The target is a bacterial PhoU domain-containing protein, or possibly one domain of it. Its binding site is largely helical, with a hydrophobic patch bordered by polar and charged side chains. The binder is an antibody Fv.

Target sequence: MLKVSASQRAAMSIAVDARRARELADAIHPELRAQGPDVMKAYAEDVAHGTILDTITQCYARGIRDKDQILNLCYIRFIINADVFKHESFAYILNNGLMHPYAKARHLILSFFAINAMRAGA

Starting design: VH: EVQLLESGGGLVQPGGSLRLSCAASGITLSSSKGLYWVRQAPGKGLEWIGSIIKLFDYTTYYADSAKGRFTISRDNSKNTLYLQMNSLRAEDTAVYYCARQERLLTFTMDLWGQGTLVTVSS VL: DIQMTQSPSSLSASVGDRVTITCQASESVNNNFLAWYQQKPGKAPKLLIYRASSLESGVPSRFSGSGSGTDFTLTISSLQPEDFATYYCQQFYVTGSFIWTFGGGTKVEIK

Predicted starting complex, target first:
């Protein structure tokens, strides 16, 4: 009887996540264009799609799977032109291994949104 | 045709209660990014009363003038938004509008009902 | 809480005039959350401008919005008879809870 190693299970999980990320990017992209044509017109089709896919990949790496949370993080990235995953102010959330992924995404969105909402309009 | 229609306004004595309804047609309230109640006292400006925001898992928010007395709810099966008003005062006399936010991250009211008049008088 | 002061509170103008309405916030506000509304007597408000400068679908191009920080402007480049109305700015901000604030309004009357 063959045992499936931890590295084999990880590789299978990565492949499944890559396919799911592509499928979700295909679903999200037209939704973003419909929701914010004033913002999205500044982005070429392939550039926007790549940015969406990157955002989904960053979410999946942290266990964030909720479509609505991912859509909101994508939209924040385009409207505010900020990458929440590289922002040092959110490192304490991103690195918190005890926080459930859904709560992590919710806290990221709220905290990033609140910081942006209080900034001077630049 | 896309519209919001308020109902349930009328004359009520101070200390009384009233429930306003906002029926939507041509749109689905559960997919809206935000839902709002705004009032306007006779001859006065617009006053925000409360909101339901999809981005924050449909959390409700209230103006100080409404907290503890007014409750926003919705019934997705009836495609209807509600405002329960308790402990009504003369200063609550106003036309009450419901409104919808369609666009992500605008927090603006792009569709309004025609309003329903609430008069609080002895 | 942030106060939104509109100036002027009223004005009289003729058809064809350029009209400028200002909205001043007591603290800096995010342009993404600044909007302008038009309201005619007996009617519901109508969204004109969102994100400080983005024109809502179906709104004539003679309307424009500008500004940042604490000072925002709605401009009507050539006033038309249907533009006599009251105009409101509105913002959204966070101070522990989410708050929506309207300006006091600017009434544009026919001269």
């Amino acid at each position: 009887m063959l045992k499936v190693s931890a590295s084999q299970r990880a590789a299978m999980s990565i492949a499944v996540d890559a396919r799911r990320a592509r499928e979700l990017a295909d679903a999200i992209h037209p939704e973003l264009r419909a929701q914010g044509p004033d913002v999205m017109k500044a982005y070429a089709e392939d550039v926007a799609h790549g940015t969406i896919l990157d955002t989904i990949t960053q979410c999946y790496a942290r266990g964030i799977r909720d479509k609505d949370q991912i859509l909101n993080l994508c939209y924040i990235r385009f409207i505010i032109n900020a990458d929440v995953f590289k922002h040092e102010s959110f490192a304490y959330i991103l690195n918190n291994g005890l926080m459930h992924p859904y709560a992590k995404a919710r806290h990221l969105i709220l905290s990033f949104f609140a910081i942006n909402a209080m900034r001077a309009g630049a | 045709e896309v519209q919001l229609l308020e109902s349930g306004g009328g004359l009520v004595q101070p200390g009384g209660s009233l429930r306003l309804s906002c029926a939507a047609s041509g749109i689905t309230l559960s997919s809206s990014k935000g839902l709002y109640w705004v009032r306007q006292a006779p001859g006065k400006g617009l006053e925000w009363i409360g909101s339901i925001i999809k981005l924050f898992d449909y959390t409700t928010y209230y103006a100080d003038s409404a907290k503890g007395r007014f409750t926003i709810s919705r019934d997705n099966s009836k495609n209807t938004l509600y405002l329960q008003m308790n402990s009504l005062r003369a200063e609550d006399t106003a036309v009450y509008y419901c409104a919808r936010q369609e666009r992500l991250l605008t927090f603006t009211m792009d569709l309004w009902g025609q309003g329903t008049l609430v008069t609080v008088s002895s | 809480d942030i106060q939104m002061t509109q100036s002027p509170s009223s004005l009289s103008a003729s058809v064809g005039d350029r009209v400028t309405i200002t909205c001043q916030a007591s603290e800096s506000v995010n342009n993404n959350f600044l909007a302008w509304y038009q309201q005619k007597p007996g009617k519901a408000p109508k969204l004109l401008i969102y994100r400080a400068s983005s024109l809502e679908s179906g709104v004539p191009s003679r309307f424009s919005g500008s500004g940042s920080g604490t000072d925002f402007t709605l401009t009507i480049s050539s006033l038309q008879p249907e533009d006599f109305a009251t105009y409101y700015c509105q913002q959204f901000y966070v101070t522990g809870s989410f708050i929506w604030t309207f300006g006091g309004g600017t009434k544009v009357e026919i001269k």

All structures and binding effects here are predictions, and experiments could give different results. Numbering is sequential along each chain, and binder residues are marked VH or VL.

In the starting design, VH Leu55, Phe56, Leu105 and Phe107 and VL Phe33 and Phe92 cluster around target Phe113. Among the polar contacts, VH Leu104 makes a backbone hydrogen bond to target Gln35, VL Arg51 pairs with target Asp38, and VL Asn30 hydrogen-bonds to target Asn116.

## Mutant 1

VH Phe56→Gly with VH Glu102→Gly gives a far poorer predicted binder than the starting design. The Phe56 ring lies against target Leu110 and Phe113, whereas Glu102 only grazes target Gln35. The mutant cannot be placed reliably, but two glycines plausibly cost both hydrophobic contact and loop rigidity.

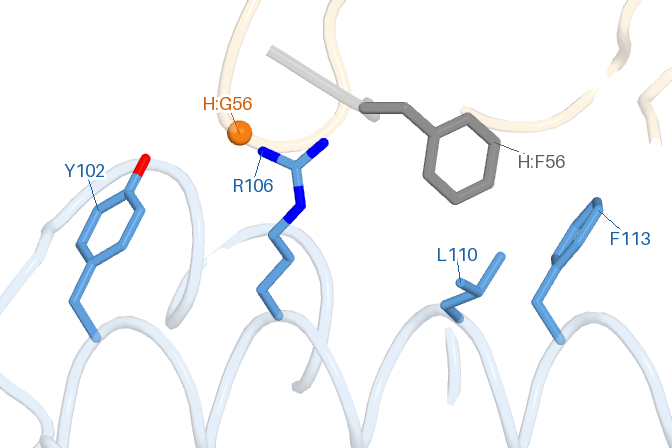
VH Phe56→Gly overlaid on the earlier pose near target Leu110 and Phe113, with the old side chain gray, the new residue orange and target residues blue. Each close-up shows one of several predicted models, with close polar atoms joined by dashes; the text counts only contacts that most of the models share.

## Mutant 2

With VH Lys33→Arg, VH Phe56→Pro and VL Phe92→Leu, predicted affinity falls. Lys33 has little contact with the target, but both phenylalanines rest on target Phe113. The new binding mode is uncertain. Lost aromatic surface or the backbone constraint of proline could be responsible.

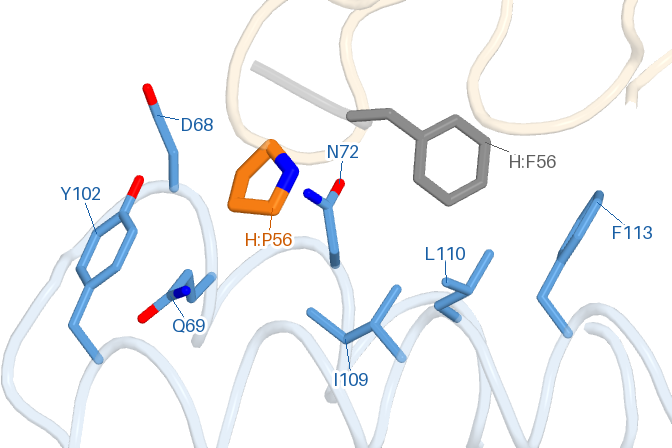
VH Phe56→Pro overlaid on the earlier pose near target Ile109, Leu110 and Phe113.

## Mutant 3

VL Val29→Ile and VL Asn32→Glu are together expected to reduce affinity greatly. The original CDR-L1 residues only skim the target, Val29 at Ala120 and Asn32 at Ile79 and Asn116. Such light contacts do not explain the loss, and no dependable structure shows how the new charge is accommodated.

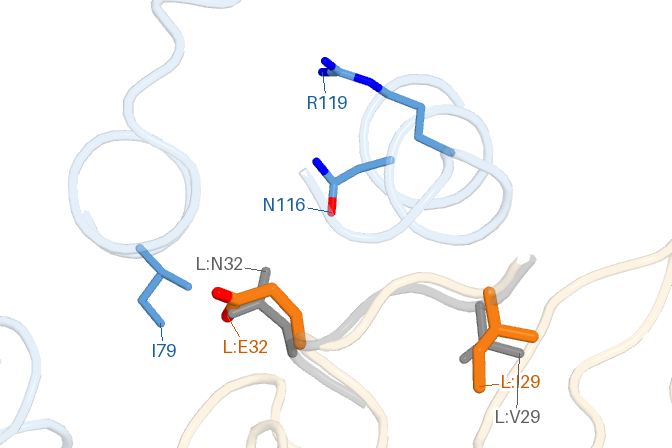
VL Asn32→Glu and Val29→Ile overlaid on the earlier pose near target Ile79, Asn116 and Arg119.

## Mutant 4

VH Glu102→Gln with VL Phe92→Leu leaves predicted affinity essentially unchanged. Glutamine brushes target Gln35 just as glutamate does. Leu92 loses contact with target Phe113, but VL Phe98 now meets that ring and VL Asn30 settles against target Asn116, perhaps in compensation. This suggests that Leu92 is not the main liability in mutant 2. The starting design remains the best design so far.

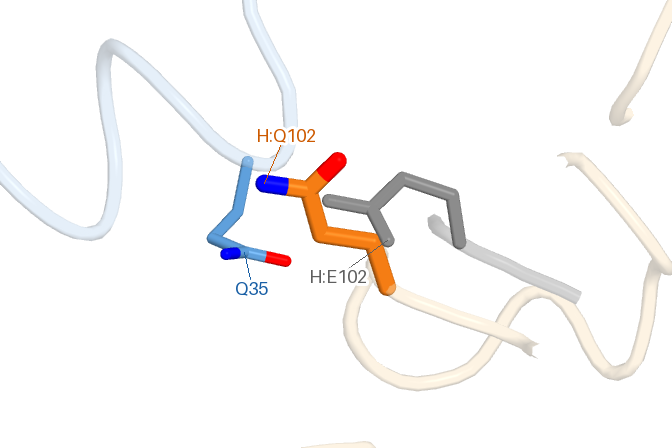
VH Glu102→Gln beside target Gln35.

## Mutant 5

The pair VH Glu102→Leu and VL Arg51→Gly is predicted to destabilize the complex severely. Arg51 forms a salt bridge with target Asp38 and a hydrogen bond with target Tyr75, and glycine has no side chain to supply either. That is a likely cause, although the mutant's placement is unresolved and Leu102 may contribute.

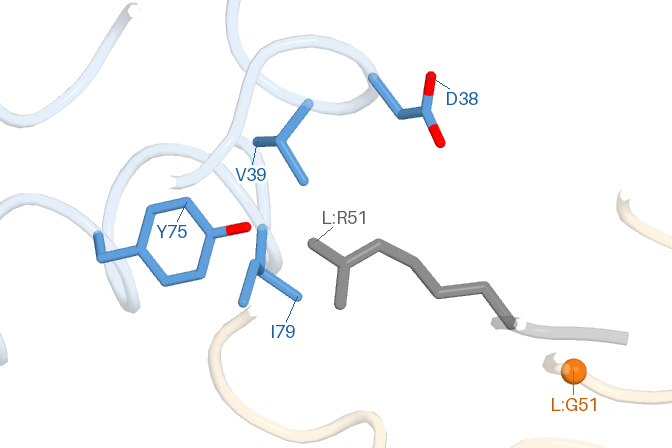
VL Arg51→Gly near target Asp38 and Tyr75.

## Mutant 6

Predicted affinity falls steeply when VH Glu102→Leu is combined with VL Ser54→Lys.

Ser54 hydrogen-bonds to target Asp38. Lysine could in principle pair with that carboxylate, but may be too long for a spot that suits serine. No reliable structure settles the matter, and Leu102, shared with mutant 5, remains a suspect.

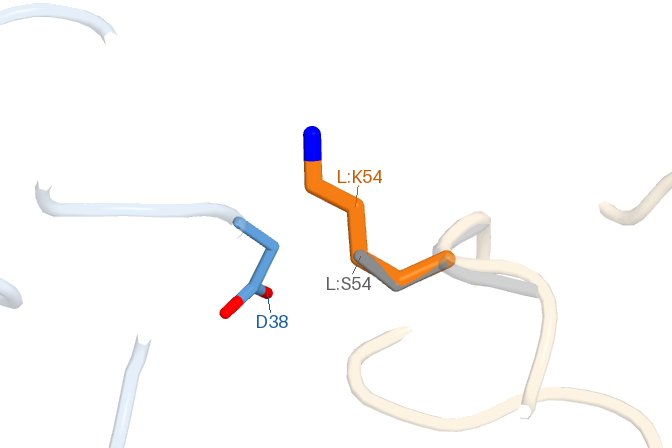
VL Ser54→Lys overlaid on the earlier pose beside target Asp38.

## Mutant 7

A design carrying VH Leu55→Tyr, VL Asn32→Met and VL Phe92→Ser is expected to be a much weaker binder. Leu55 fits among target Asn72, Ile109 and Phe113, where tyrosine may be too bulky. Serine removes a ring that meets target Phe113, and methionine replaces a small amide near target Asn116. The resulting geometry is uncertain, and the three effects cannot be separated.

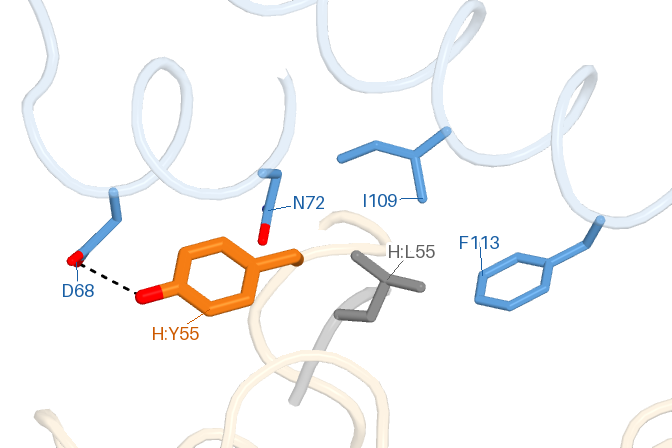
VH Leu55→Tyr near target Asn72, Ile109 and Phe113.

## Mutant 8

VH Leu55→Ser, VH Leu105→Glu and VL Asn31→Ser yield a far poorer predicted binder. Asn31 has no persistent target contact, but both leucines cover the hydrophobic patch, with Leu105 against target Tyr75, Ile76, Ile79 and Phe113. Burying a carboxylate there is probably costly, though no trustworthy arrangement emerges to confirm this.

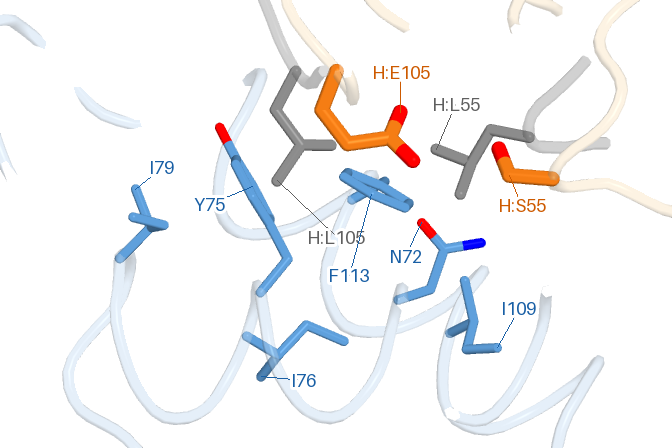
VH Leu105→Glu and Leu55→Ser near target Tyr75, Ile76, Ile79 and Phe113.

## Mutant 9

After VH Lys33→His and VH Arg103→Gly, predicted affinity falls sharply. Both original residues lightly touch target Gln35, and Arg103 also reaches target Pro37. These contacts offer little explanation, and the new ones are undetermined. Glycine may loosen CDR-H3.

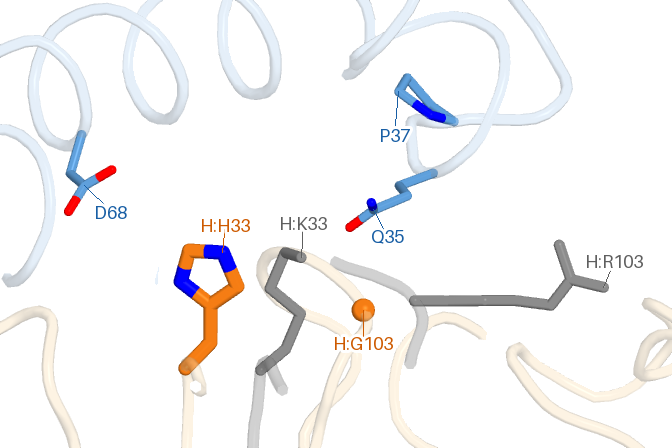
VH Arg103→Gly and Lys33→His near target Gln35, Pro37 and Asp68.

## Mutant 10

VH Glu102→Tyr with VL Asn30→Ser gives a better predicted binder than the starting design. Tyrosine lies against target Ala34 and Gln35, where glutamate makes only glancing contact. Serine keeps the hydrogen bond to target Asn116 and sits snugly against it.

Elsewhere, VH Lys33 gains a hydrogen bond to target Gln35, VH Lys54 a salt bridge with target Asp68, and VH Arg103 closer contact with target Pro37. These gains appear to outweigh losses that include the contact of VH Leu105 with target Phe113. Neither mutation can be credited alone, and both are carried forward.

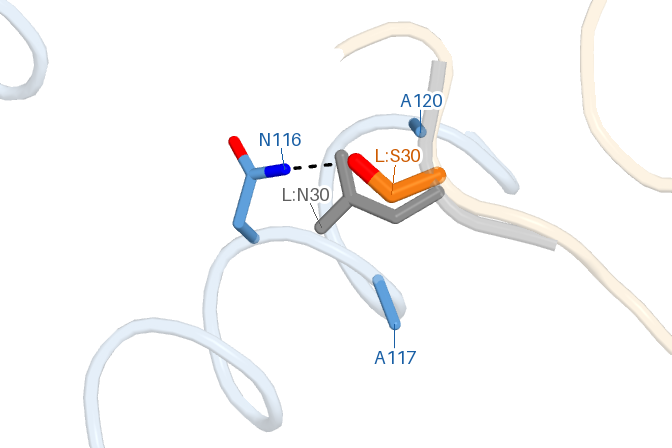
VL Asn30→Ser near target Asn116, Ala117 and Ala120, with the previous binder overlaid on the new pose.

## Mutant 11

VH Leu104→Phe and VL Tyr50→Leu are expected to reduce affinity relative to mutant 10. Phenylalanine preserves the contacts with target Gln35, Leu71 and Tyr75 and adds target Leu32. However, the smaller framework residue Leu50 scarcely reaches target Asp38, and VL Ser54 loses its hydrogen bond there. A new salt bridge from VH Arg103 to that aspartate apparently does not compensate.

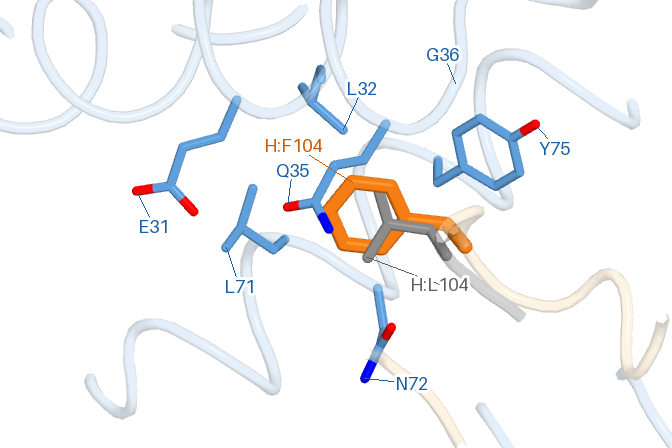
VH Leu104→Phe near target Leu32, Gln35, Leu71 and Tyr75.

## Mutant 12

VH Phe56→Trp with VH Arg103→Thr is predicted to destabilize the complex. In the best design so far, Phe56 contacts target Ile109. Tryptophan instead meets target Gln69 and Lys104, suggesting that the larger ring does not fit the same place. Threonine retains the arginine's contact with target Gln35 but not with target Pro37.

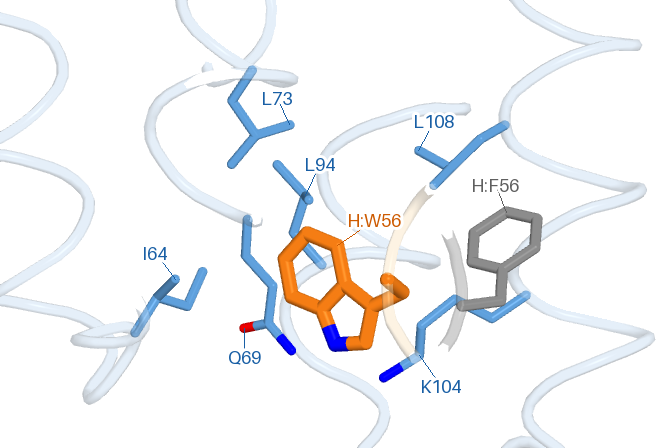
VH Phe56→Trp near target Gln69 and Lys104, with the previous binder overlaid on the new pose.

## Mutant 13

With VH Leu105→Thr and VL Asn32→Tyr, the design is expected to be a far weaker binder. At this stage Leu105 nestles among target Asn72, Tyr75, Ile76 and Phe112, and Asn32 hydrogen-bonds to target Asn116. The mutant has no well-defined placement, but threonine may underfill the hydrophobic site while tyrosine disrupts the polar contact.

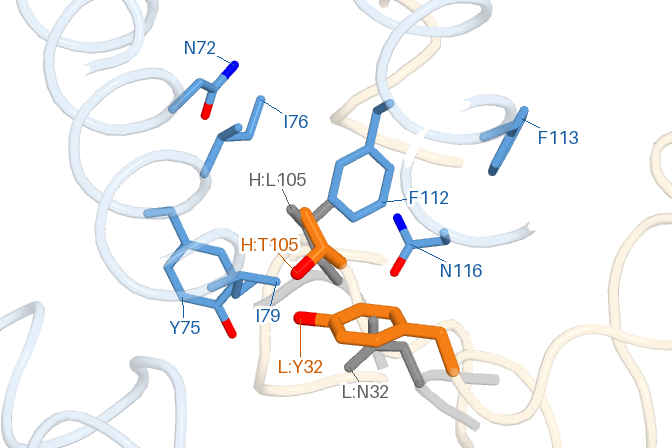
VH Leu105→Thr and VL Asn32→Tyr near target Tyr75, Phe112 and Asn116.

## Mutant 14

The single mutation VH Lys33→Arg is expected to enhance affinity. Lysine hydrogen-bonds to target Gln35, whereas arginine forms a salt bridge with target Asp68, taking over from VH Lys54. Its broad guanidinium group may suit that carboxylate better. VH Leu105 also regains contact with target Phe113.

Arg33 joins the best design so far. Together with mutant 4, this points to Pro56 as the likely problem in mutant 2, although the backgrounds differ.

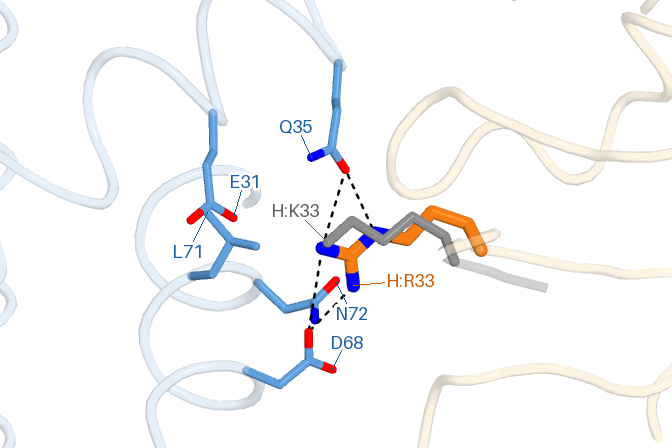
VH Lys33→Arg near target Gln35 and Asp68.

## Mutant 15

When VH Leu55→Asp, VH Leu105→Phe and VL Ser53→Gly are added, predicted affinity rises. The binder shifts on the target. Phe105 keeps target Tyr75 and Phe113 as partners and exchanges target Ile76 and Phe112 for Asn72 and Ile109. Asp55 retains only target Asn72, so the new ring may cover hydrophobic surface that Leu55 vacates. VL position 53 has no lasting contact before or after.

VH Ser31 and Tyr102 gain backbone hydrogen bonds to target Gln35, and VH Phe56 returns to target Phe113. In exchange, target Asp38 loses its salt bridge with VL Arg51 and its contact with VL Tyr50. All three mutations are kept, with their individual contributions unknown.

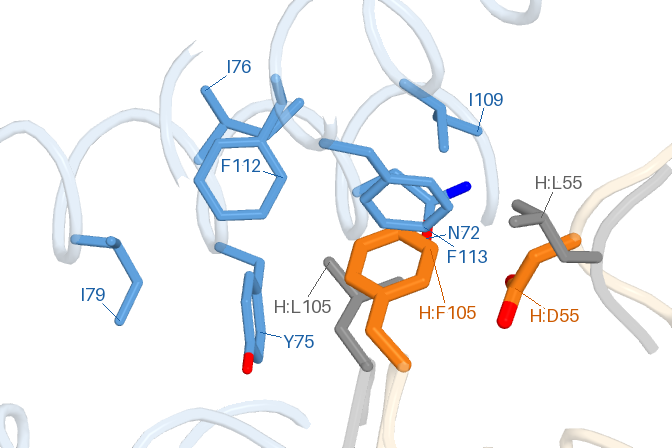
VH Leu105→Phe and Leu55→Asp near target Asn72, Tyr75, Ile109 and Phe113.

## Mutant 16

VH Tyr102→Arg with VL Ser54→Thr makes a poorer predicted binder than mutant 15. Arginine hydrogen-bonds to the backbone of target Ala34, but gives up the ring's close fit against target Ala34 and Gln35 and the backbone bond to the latter. VL Asn31 also loses its bond to the backbone of target Phe113. Threonine, like serine, only grazes target Asp38, so the VH mutation is the likelier cause.

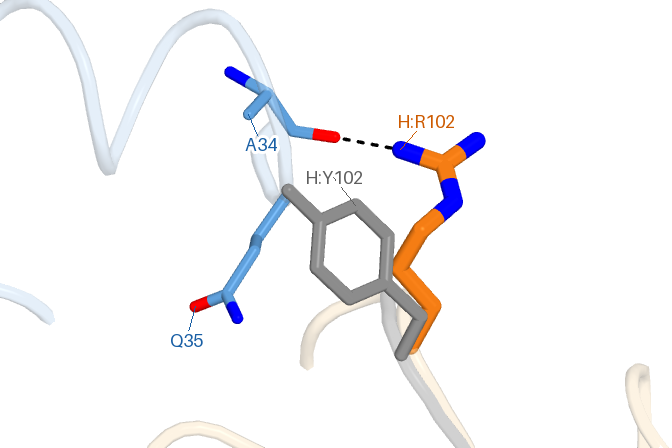
VH Tyr102→Arg beside target Ala34 and Gln35.

## Final design

Mutant 15 is the best overall and a far better predicted binder than the starting design. It carries VH Lys33→Arg, Leu55→Asp, Glu102→Tyr and Leu105→Phe, with VL Asn30→Ser and Ser53→Gly.

Final sequence: VH: EVQLLESGGGLVQPGGSLRLSCAASGITLSSSRGLYWVRQAPGKGLEWIGSIIKDFDYTTYYADSAKGRFTISRDNSKNTLYLQMNSLRAEDTAVYYCARQYRLFTFTMDLWGQGTLVTVSS VL: DIQMTQSPSSLSASVGDRVTITCQASESVSNNFLAWYQQKPGKAPKLLIYRAGSLESGVPSRFSGSGSGTDFTLTISSLQPEDFATYYCQQFYVTGSFIWTFGGGTKVEIK

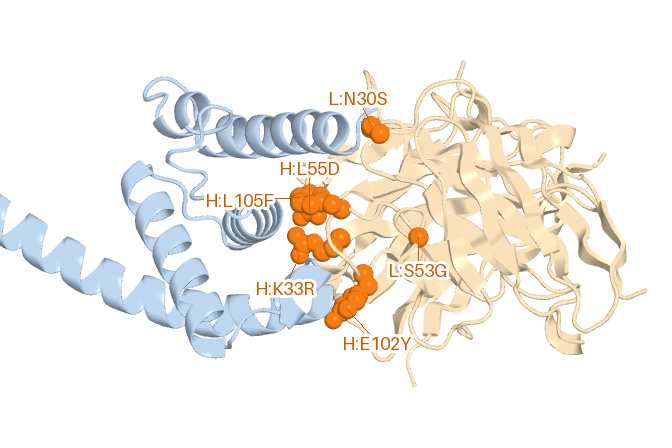
The final complex, with the target pale blue, the binder pale orange and side chains that differ from the start as orange spheres.

The predictions favor a binder that covers target Tyr75, Ile109, Leu110 and Phe113 with hydrophobic, mostly aromatic side chains, here VH Phe56, Leu104, Phe105 and Phe107 and VL Phe33, Val94 and Phe98. Around this core, they favor arginine at VH 33 opposite target Asp68, the only gain traced to a single mutation, and tyrosine at VH 102 against target Ala34 and Gln35. Backbone hydrogen bonds to target Gln35 complete the rim, along with polar links from VH Asp57 to target Arg106, VL Arg51 to target Tyr75 and VL Asn31 to target Asn116.

The changes to avoid are inferred from combined mutations and are therefore less certain. The predictions disfavor replacing VH Phe56 or VL Asn32, placing a small polar or charged residue at VH 105, and introducing glycine at VH 102, VH 103 or VL 51.